A nanobody on the helical face of a DUF6922 domain-containing protein

The surface covered here is a patch of helices and short loops in which greasy side chains sit among charged ones. It belongs to a DUF6922 domain-containing protein from an Armatimonadota bacterium, and the binder is a nanobody, a single antibody domain that reaches its target mainly through three loops, CDR1 to CDR3. Every structure and every outcome described below is computed, not measured. Residues are numbered sequentially along each chain.

Target sequence: MKLPKFLKPLFWEYEFSKLGWPKDRETVILKILEHGDRNAILWLRQTEGDEGLREWITVREGRGLSPRTLRFWEVLLDLPHRKVTAWVKREQAGPWEQRLNPR
Starting nanobody: QVKLQESGGGLVQPGESLTLSCAVSVRILSNYRLGWYRQAPGKQREMVASISSRGNIDYLDSVKGRFTVSRDNTKNTVKLQMNSLKPEDTAIYYCNAVILSGFDYDDYWGQGTQVTVSS

This is the structural model for those sequences.
Amino acid sequence: MKLPKFLKPLFWEYEFSKLGWPKDRETVILKILEHGDRNAILWLRQTEGDEGLREWITVREGRGLSPRTLRFWEVLLDLPHRKVTAWVKREQAGPWEQRLNPR
Amino acid sequence: QVKLQESGGGLVQPGESLTLSCAVSVRILSNYRLGWYRQAPGKQREMVASISSRGNIDYLDSVKGRFTVSRDNTKNTVKLQMNSLKPEDTAIYYCNAVILSGFDYDDYWGQGTQVTVSS
């Protein structure tokens, strides 16, 4: 199944017509969680549900998400604070975390 | 603009209790996490206790069973009851709020209140 066309700007680095749901579910979830606008986030929450997103982030231990994104989803989805803090600290340990991440 | 004001710090003997209070300048209408952090001289700031807008609570392991975080949404306050205080609990205690606004959030900190437990 093809992705809704309104998502196209978010996937500028891909050939959008070749992305599909649920075929590319992992890529699509990660991109929307980190970079999604209001409409993308609402679509994702409708499609996966908040419990599904909670589990997706937790199973992956927050990998691929910036510290700011992890805090946003922690508060919105009520993720366990101690786990999110550990994930944030992991992401802040390397040299690239010393740069200010875009907000 | 949210402001946080801590109170209730002081000098106490080991085994005594203190109650810290944090006044939040506005009623928070969105999802949030309120918490208490502490920082001892020469150490990194660490989370002591947090409470989410949905009521989920988390504690630092070393304070579990001695400290209790609570909130009063009608008074816009969060409190930290600290029992059985130890010299290791000596630190500046900071109130913190992470508050959602749209599809982003803001992170607010109080000025801190000193807690000193004599040895």

On the target, Phe72, Val75 and Leu76 form the greasy center. Around them lie the basic residues Arg38, Arg68, Arg71 and Arg82, the acidic Asp37, Glu74 and Asp78, and His81. The starting nanobody lays CDR3 over the center and over Arg68, while CDR1 meets Val75 and Glu74, and CDR2 meets Asp78 and Arg82. Each variant is built on the working design, meaning the best design so far, and replaces it only if it is predicted to be better.

The first variant is Asp58Trp/Tyr105Trp. In CDR2, the binder's Asp58 hydrogen-bonds through its side chain to the backbone of target Arg82; in CDR3, Tyr105 packs on target Arg68, Arg71 and Phe72, and its backbone bonds to Arg68. The pair is predicted to destabilize the complex severely, and the starting design stays. The model finds no reliable placement for the variant, so its new contacts cannot be read. Trp58 may contribute by putting a bulky, neutral ring where a small acid faced an arginine.

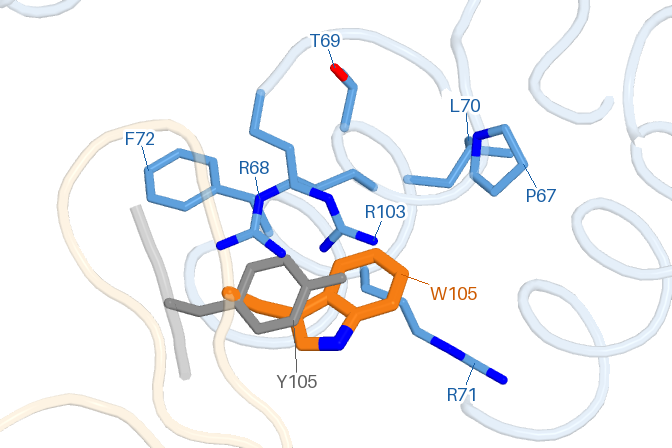
Tyr105Trp, with the old side chain in gray, the new one in orange and target residues including Arg68, Arg71 and Phe72 in blue, laid onto the earlier design's pose. The close-ups each come from a single predicted structure, whose polar contacts are dashed; the discussion ignores those that don't recur across predictions.

Next comes Arg33Lys/Ser50Glu/Leu100Gly/Asp104Gly. Binder Arg33 forms a salt bridge, a pairing of opposite charges, with target Glu74 and packs on His81; Ser50 only grazes His81. Leu100 covers target Phe72, Val75 and Leu76, and Asp104 pairs with Arg68. The variant scores far below the working design, which is kept. Its pose is too uncertain to interpret, but Gly100 probably costs something, having no side chain to cover the greasy center.

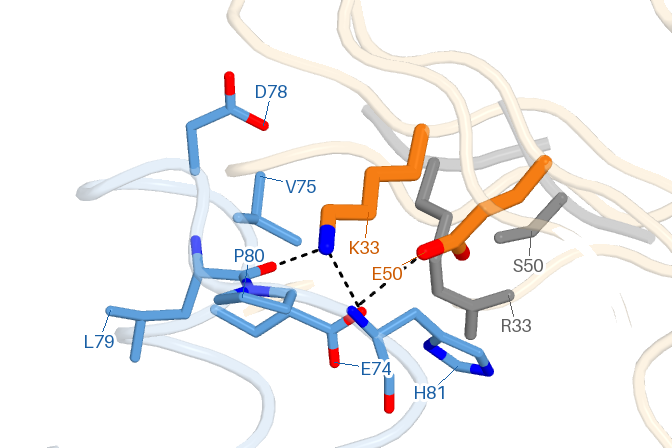
Arg33Lys and Ser50Glu, with target residues including Glu74, Asp78 and His81.

A single swap follows in CDR1, Asn31Leu, at a binder residue that packs on target Val75. Predicted binding is far weaker, so Asn31 remains. Leucine would seem suited to a greasy neighbor, yet the modelled complex loses its definition, and the contacts do not explain why.

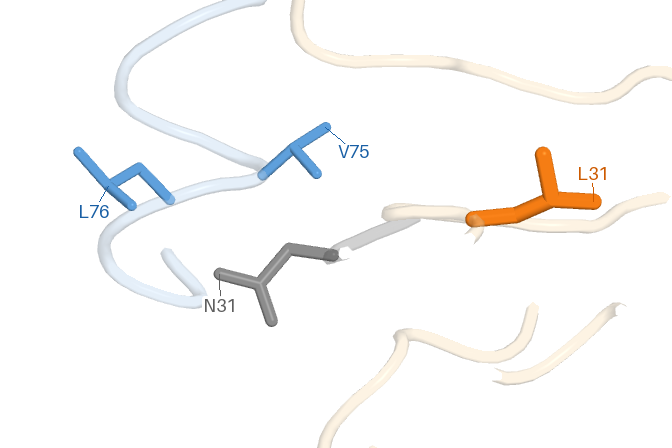
Asn31Leu beside target Val75 and Leu76, laid onto the earlier design's pose.

Asn31Leu/Phe103Gly joins that swap to one in CDR3, where Phe103 packs on target Arg38, Ile41, Leu42 and Phe72. This variant, too, is predicted to destabilize the complex strongly, and it is dropped. No trustworthy pose emerges. Since Asn31Leu alone does comparable harm, the part played by Gly103 cannot be judged.

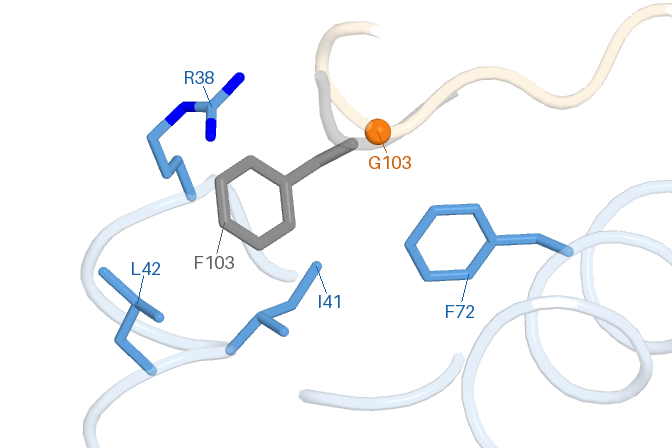
Phe103Gly, with target Arg38, Ile41, Leu42 and Phe72.

The swap Arg54Phe stands alone in CDR2. Binder Arg54 packs on target Asp78 and bonds through its side chain to the backbone of Leu76, but it also lies close to the target's own Arg54, a like charge. The variant scores above the working design and replaces it. Phe54 packs on both Leu76 and Asp78, while binder Tyr37 loses its hydrogen bond to His81 and Met47 its packing on Arg82. The gain probably reflects a charge clash removed and an aromatic ring set against a greasy residue.

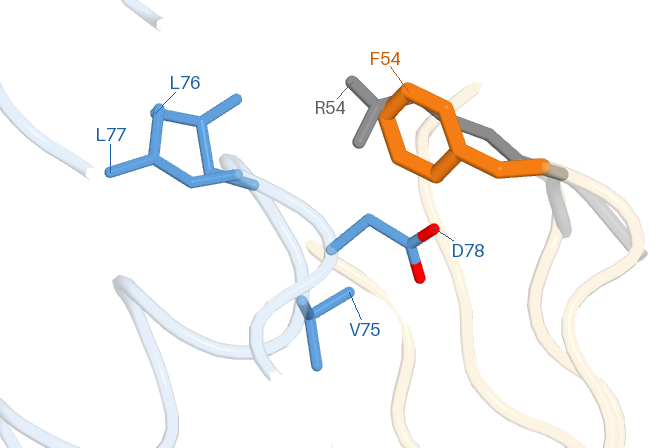
Arg54Phe, with target Val75, Leu76, Leu77 and Asp78.

On this new background comes Phe54Leu/Tyr59His/Phe103Leu/Tyr105Lys. Phe54 packs on target Leu76 and Asp78, Tyr59 scarcely meets Arg82, Phe103 now packs on Arg38 alone, and Tyr105 holds Arg68, Arg71 and Phe72. Predicted binding is weaker, and the working design stands. Leu54 keeps only Asp78, His59 changes little, Leu103 reaches Asp37 and Arg38, and Lys105 keeps only Arg71, while Asp58 gains packing on His81. Lys105 is a plausible part of the cost, as it gives up an aromatic ring and brings positive charge toward two arginines.

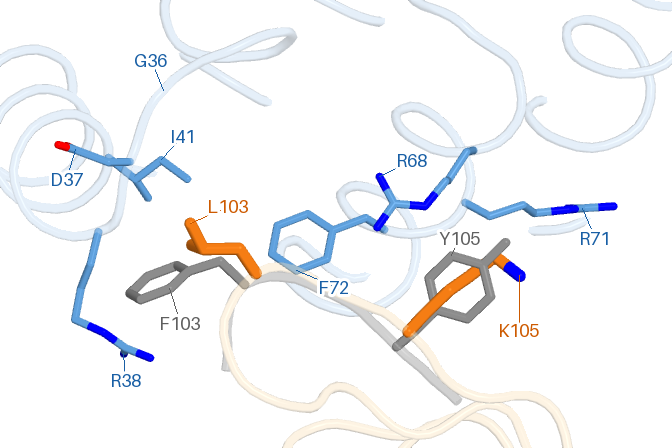
Phe103Leu and Tyr105Lys, with target residues including Asp37, Arg38, Arg68, Arg71 and Phe72.

Phe54Leu is then tried by itself, again at the binder residue resting on target Leu76 and Asp78. It is predicted to destabilize the complex, and Phe54 is retained. Leu54 touches Asp78 but no longer Leu76; binder Tyr37 regains its bond to His81, and Asn56 loses its bond to Asp78. The smaller side chain, without a ring, probably covers too little of the greasy surface.

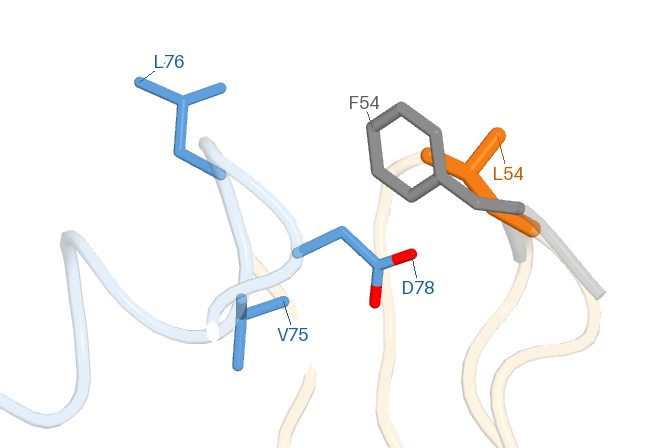
Phe54Leu, with target Val75, Leu76 and Asp78.

Asn31Ile/Tyr32Val/Arg33Asn/Ser50Asn changes four binder residues. Asn31 packs on target Val75, which Tyr32 just brushes; Arg33 pairs with Glu74 and Asp78 and packs on His81, which Ser50 lightly meets. The variant scores far below the working design and is not adopted. Its binding mode is left unresolved. One likely contributor is Asn33, which is neutral and cannot pair with the two target acids.

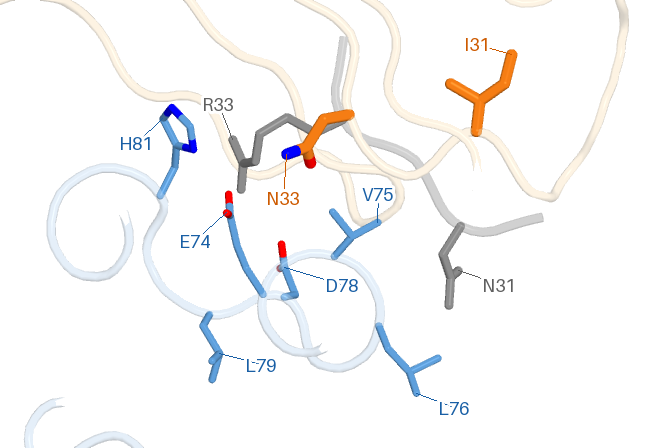
Asn31Ile and Arg33Asn, with target residues including Glu74, Val75, Asp78 and His81, laid onto the earlier design's pose.

In Tyr32Trp/Phe54Asp, the first swap sits at the edge of target Val75 and the second replaces the ring on Leu76 and Asp78. Predicted binding is much weaker, and both original residues stay. The model offers no dependable contacts for the pair. Asp54 would place a negative charge near the target's Asp78, a probable source of repulsion, although Trp32 may share the blame.

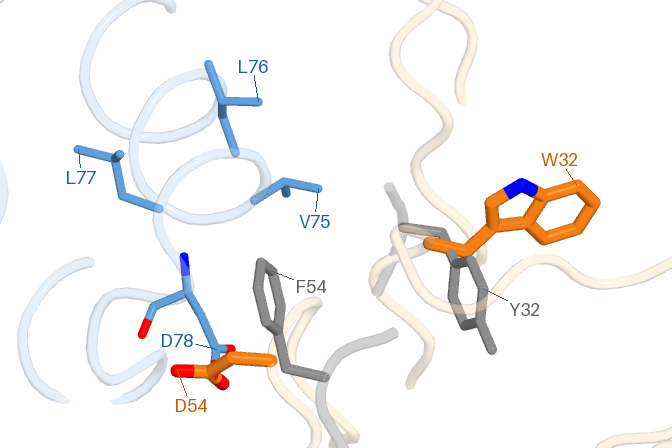
Tyr32Trp and Phe54Asp, with target Val75, Leu76, Leu77 and Asp78, laid onto the earlier design's pose.

Two CDR3 swaps come together in Leu100Val/Phe103His. Leu100 covers target Phe72, Val75 and Leu76, and Phe103 packs on Arg38. The pair is predicted to stabilize the complex and becomes the working design. Val100 keeps all three greasy contacts, and His103 packs on Asp37 instead of Arg38. Binder Asn31 also gains Leu76, and Phe54 gains Leu77. The contacts do not show which swap matters more.

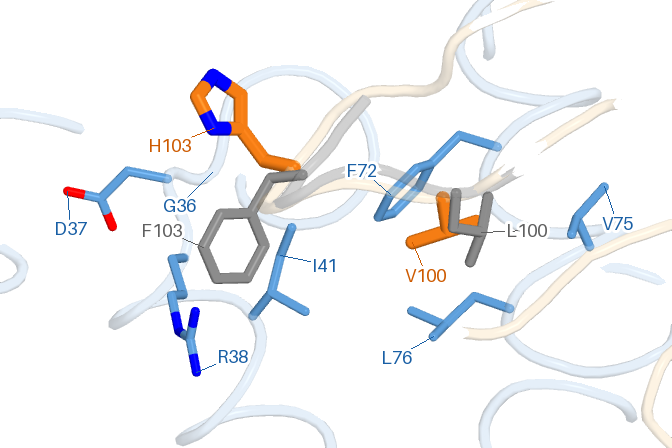
Leu100Val and Phe103His, with target residues including Asp37, Arg38, Phe72, Val75 and Leu76.

Asn31Pro/Asn56Thr/Ile57Leu/Ser101Arg spans all three binding loops' neighborhoods on the CDR1, CDR2 and CDR3 side of the binder. Asn31 packs on target Val75 and Leu76, and Asn56 bonds to and packs on Asp78; Ile57 and Ser101 have no steady target contact. The variant scores above the working design and takes its place. Pro31 keeps both greasy contacts and Thr56 keeps the hydrogen bond, while Leu57 and Arg101 still touch nothing steadily and Phe54 loses Leu77. These contacts do not explain the gain, which belongs to the four swaps jointly.

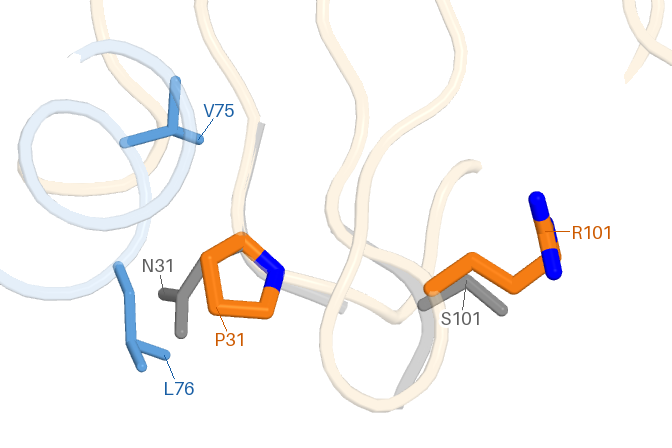
Asn31Pro and Ser101Arg, with target Val75 and Leu76.

Now Pro31Leu/Tyr32Asn/Ser52Ala/Gly102Ala is built. Pro31 packs on target Val75 and Leu76, Tyr32 brushes Val75, Ser52 hydrogen-bonds to Asp78, and Gly102 just reaches Phe72. The change is predicted to destabilize the complex severely and is rejected. The pose cannot be relied on. Ala52 probably hurts, because its side chain cannot form the hydrogen bond to Asp78.

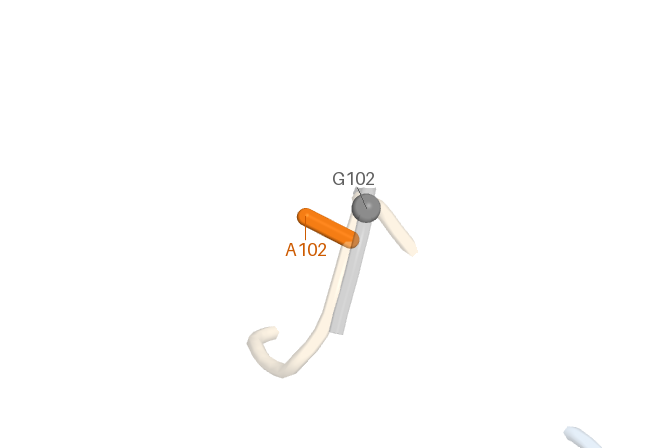
Gly102Ala, with no target residue close enough to be drawn.

Leu29Asn/His103Leu pairs a CDR1 residue without steady target contact with the CDR3 histidine on target Asp37. The variant scores level with the working design, which is left unchanged. Asn29 still makes no steady contact, and Leu103 packs on Asp37 and Arg38. Position 103 appears to accept either side chain, at least in this pairing.

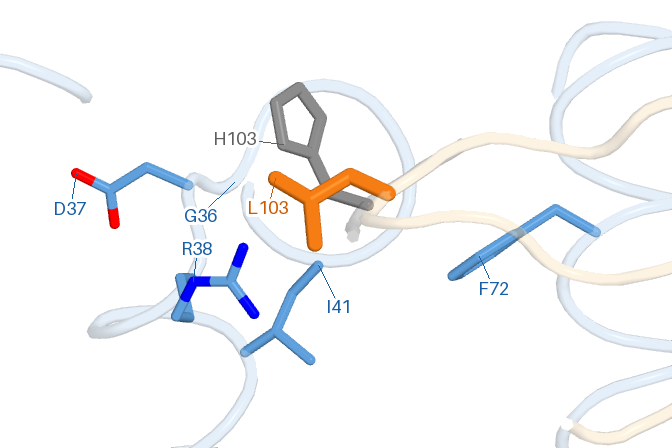
His103Leu, with target residues including Asp37, Arg38, Ile41 and Phe72.

The variant Tyr32Leu/Tyr105Arg alters two binder tyrosines, one grazing target Val75, the other packed on Arg68, Arg71 and Phe72 with a backbone bond to Arg68. Predicted binding falls sharply, and both tyrosines stay. No firm pose is available. Arg105 likely suffers from like charge beside the target's arginines, though Leu32 could also be responsible.

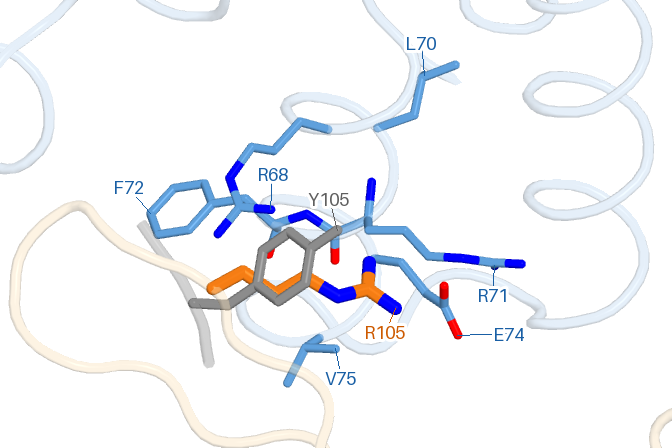
Tyr105Arg, with target residues including Arg68, Arg71 and Phe72, laid onto the earlier design's pose.

With Val100Ile/Asp104Tyr, the first swap lies over target Phe72, Val75 and Leu76, and the second removes the acid paired with Arg68. Predicted stability is essentially unchanged, so the working design is not replaced. Ile100 keeps all three contacts, whereas Tyr104 gives up the salt bridge and only skims Phe72. Either that bridge matters little here, or Ile100 offsets its loss.

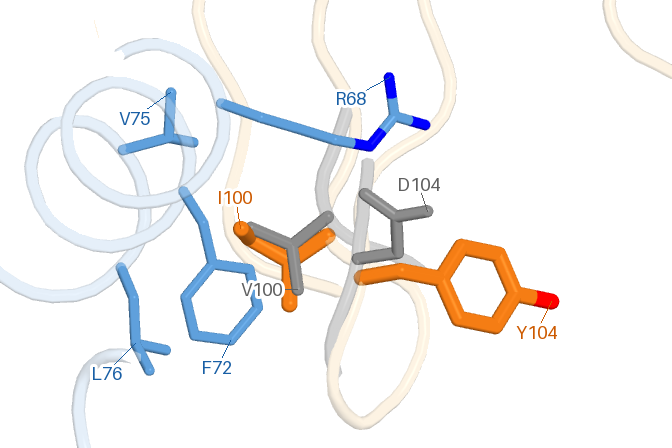
Val100Ile and Asp104Tyr, with target Arg68, Phe72, Val75 and Leu76.

Ser52Thr is a single CDR2 swap at the binder residue hydrogen-bonded to target Asp78. It scores about the same, and Ser52 is kept. Thr52 makes the same bond, as expected of a side chain that also carries a hydroxyl.

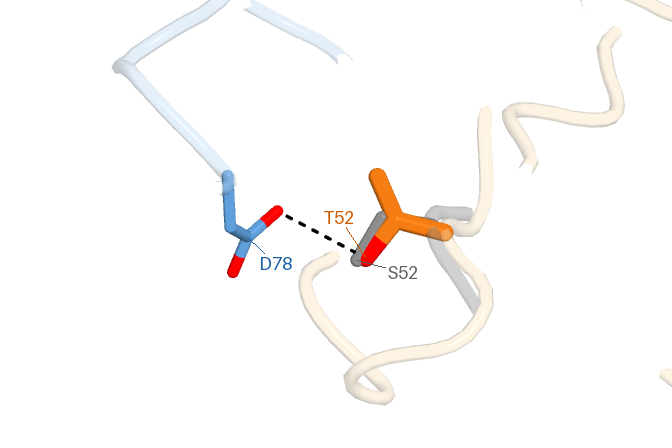
Ser52Thr beside target Asp78.

Pro31Leu/Arg33His/Val100Tyr/His103Ser touches CDR1 and CDR3. Pro31 packs on target Val75 and Leu76, Arg33 pairs with Glu74 and packs on His81, Val100 covers Phe72, Val75 and Leu76, and His103 packs on Asp37. The variant is predicted to destabilize the complex strongly and goes no further. Its contacts are undefined. Tyr100, far larger than valine, may not fit the space, but the swaps cannot be separated.

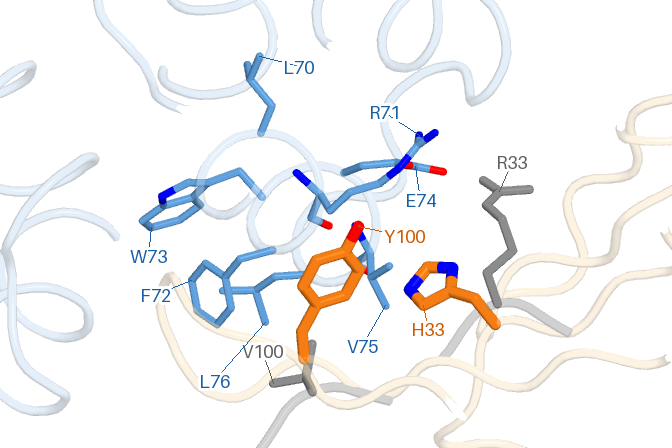
Arg33His and Val100Tyr, with target residues including Phe72, Glu74, Val75 and Leu76, laid onto the earlier design's pose.

Tyr59Asp/Gly102Glu/Asp104Thr/Tyr105Arg also combines four swaps. Tyr59 bonds through its backbone to target Arg82, Gly102 just meets Phe72, Asp104 pairs with Arg68, and Tyr105 holds Arg68, Arg71 and Phe72. The variant scores far below the working design and is set aside. Asp59 adds a salt bridge with Arg82 and Glu102 packs on Arg38, but Thr104 hardly meets Phe72, Arg105 loses Arg68, and Phe54 loses Leu76. Asp58 gains His81. Arg105 beside the like-charged Arg71 is a probable liability.

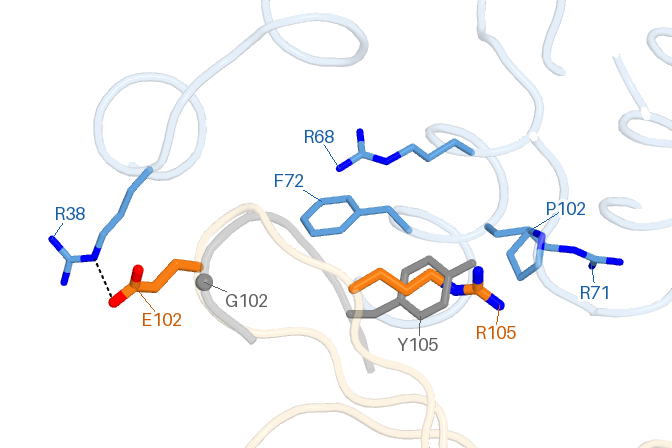
Gly102Glu and Tyr105Arg, with target residues including Arg38, Arg68, Arg71 and Phe72.

Finally, Thr56Ser/His103Arg changes a CDR2 residue bonded to target Asp78 and the CDR3 histidine on Asp37. The outcome is level, and the working design holds. Ser56 keeps its bond, the Arg103 side chain bonds to the backbone of Glu34 and Gly36 and packs on Ile41, and Asp58 gains His81. The new contacts bring no predicted advantage.

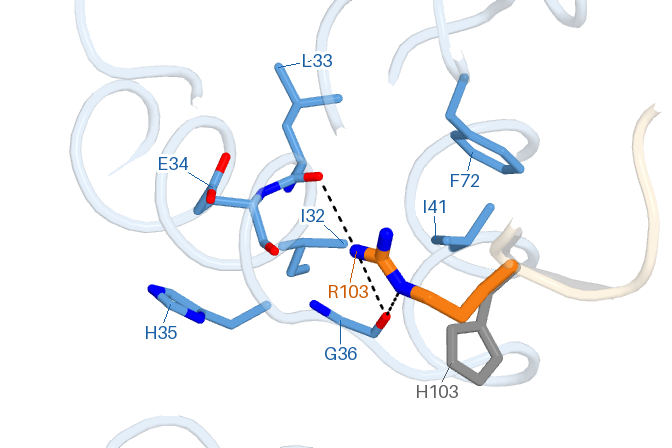
His103Arg, with target residues including Glu34, Gly36, Ile41 and Phe72.

The overall best is therefore the variant that introduced Pro31, Thr56, Leu57 and Arg101, on top of Phe54, Val100 and His103. It is predicted to bind far more strongly than the starting nanobody, though only an experiment could show whether it binds at all.

Final nanobody: QVKLQESGGGLVQPGESLTLSCAVSVRILSPYRLGWYRQAPGKQREMVASISSFGTLDYLDSVKGRFTVSRDNTKNTVKLQMNSLKPEDTAIYYCNAVIVRGHDYDDYWGQGTQVTVSS

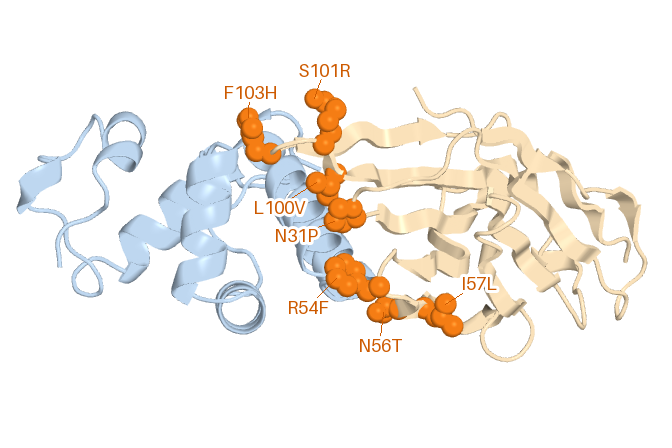
The whole final complex, with the target in pale blue, the binder in pale orange and the side chains that differ from the start as orange spheres.

What the predictions favor on this target is a greasy core framed by well-placed polar and charged groups. The clearest evidence is at binder position 54, where single swaps favor phenylalanine over both arginine and leucine, on Leu76 and Asp78. At 100, a mid-sized aliphatic side chain suits Phe72, Val75 and Leu76; glycine and tyrosine appear only in failing combinations. At 31, proline belongs to a favorable set, while leucine in place of asparagine is harmful by itself, so greasiness alone is a poor guide there. At 52, a hydroxyl facing Asp78 is the safe choice, and serine and threonine are equivalent; at 56, threonine and serine both keep a bond to that same acid.

Tyr105 is best left alone on Arg68, Arg71 and Phe72, since every variant that changes it scores lower, always with other swaps present. The same caution covers Arg33, which faces Glu74, and Tyr32 and Asp58. The Asp104 salt bridge with Arg68 looks less essential, and position 103 tolerates histidine, leucine or arginine in the pairings tried. Above all, the predictions advise against adding positive charge beside the target's arginines, negative charge beside Asp78, or several changes at once to residues that already hold the interface.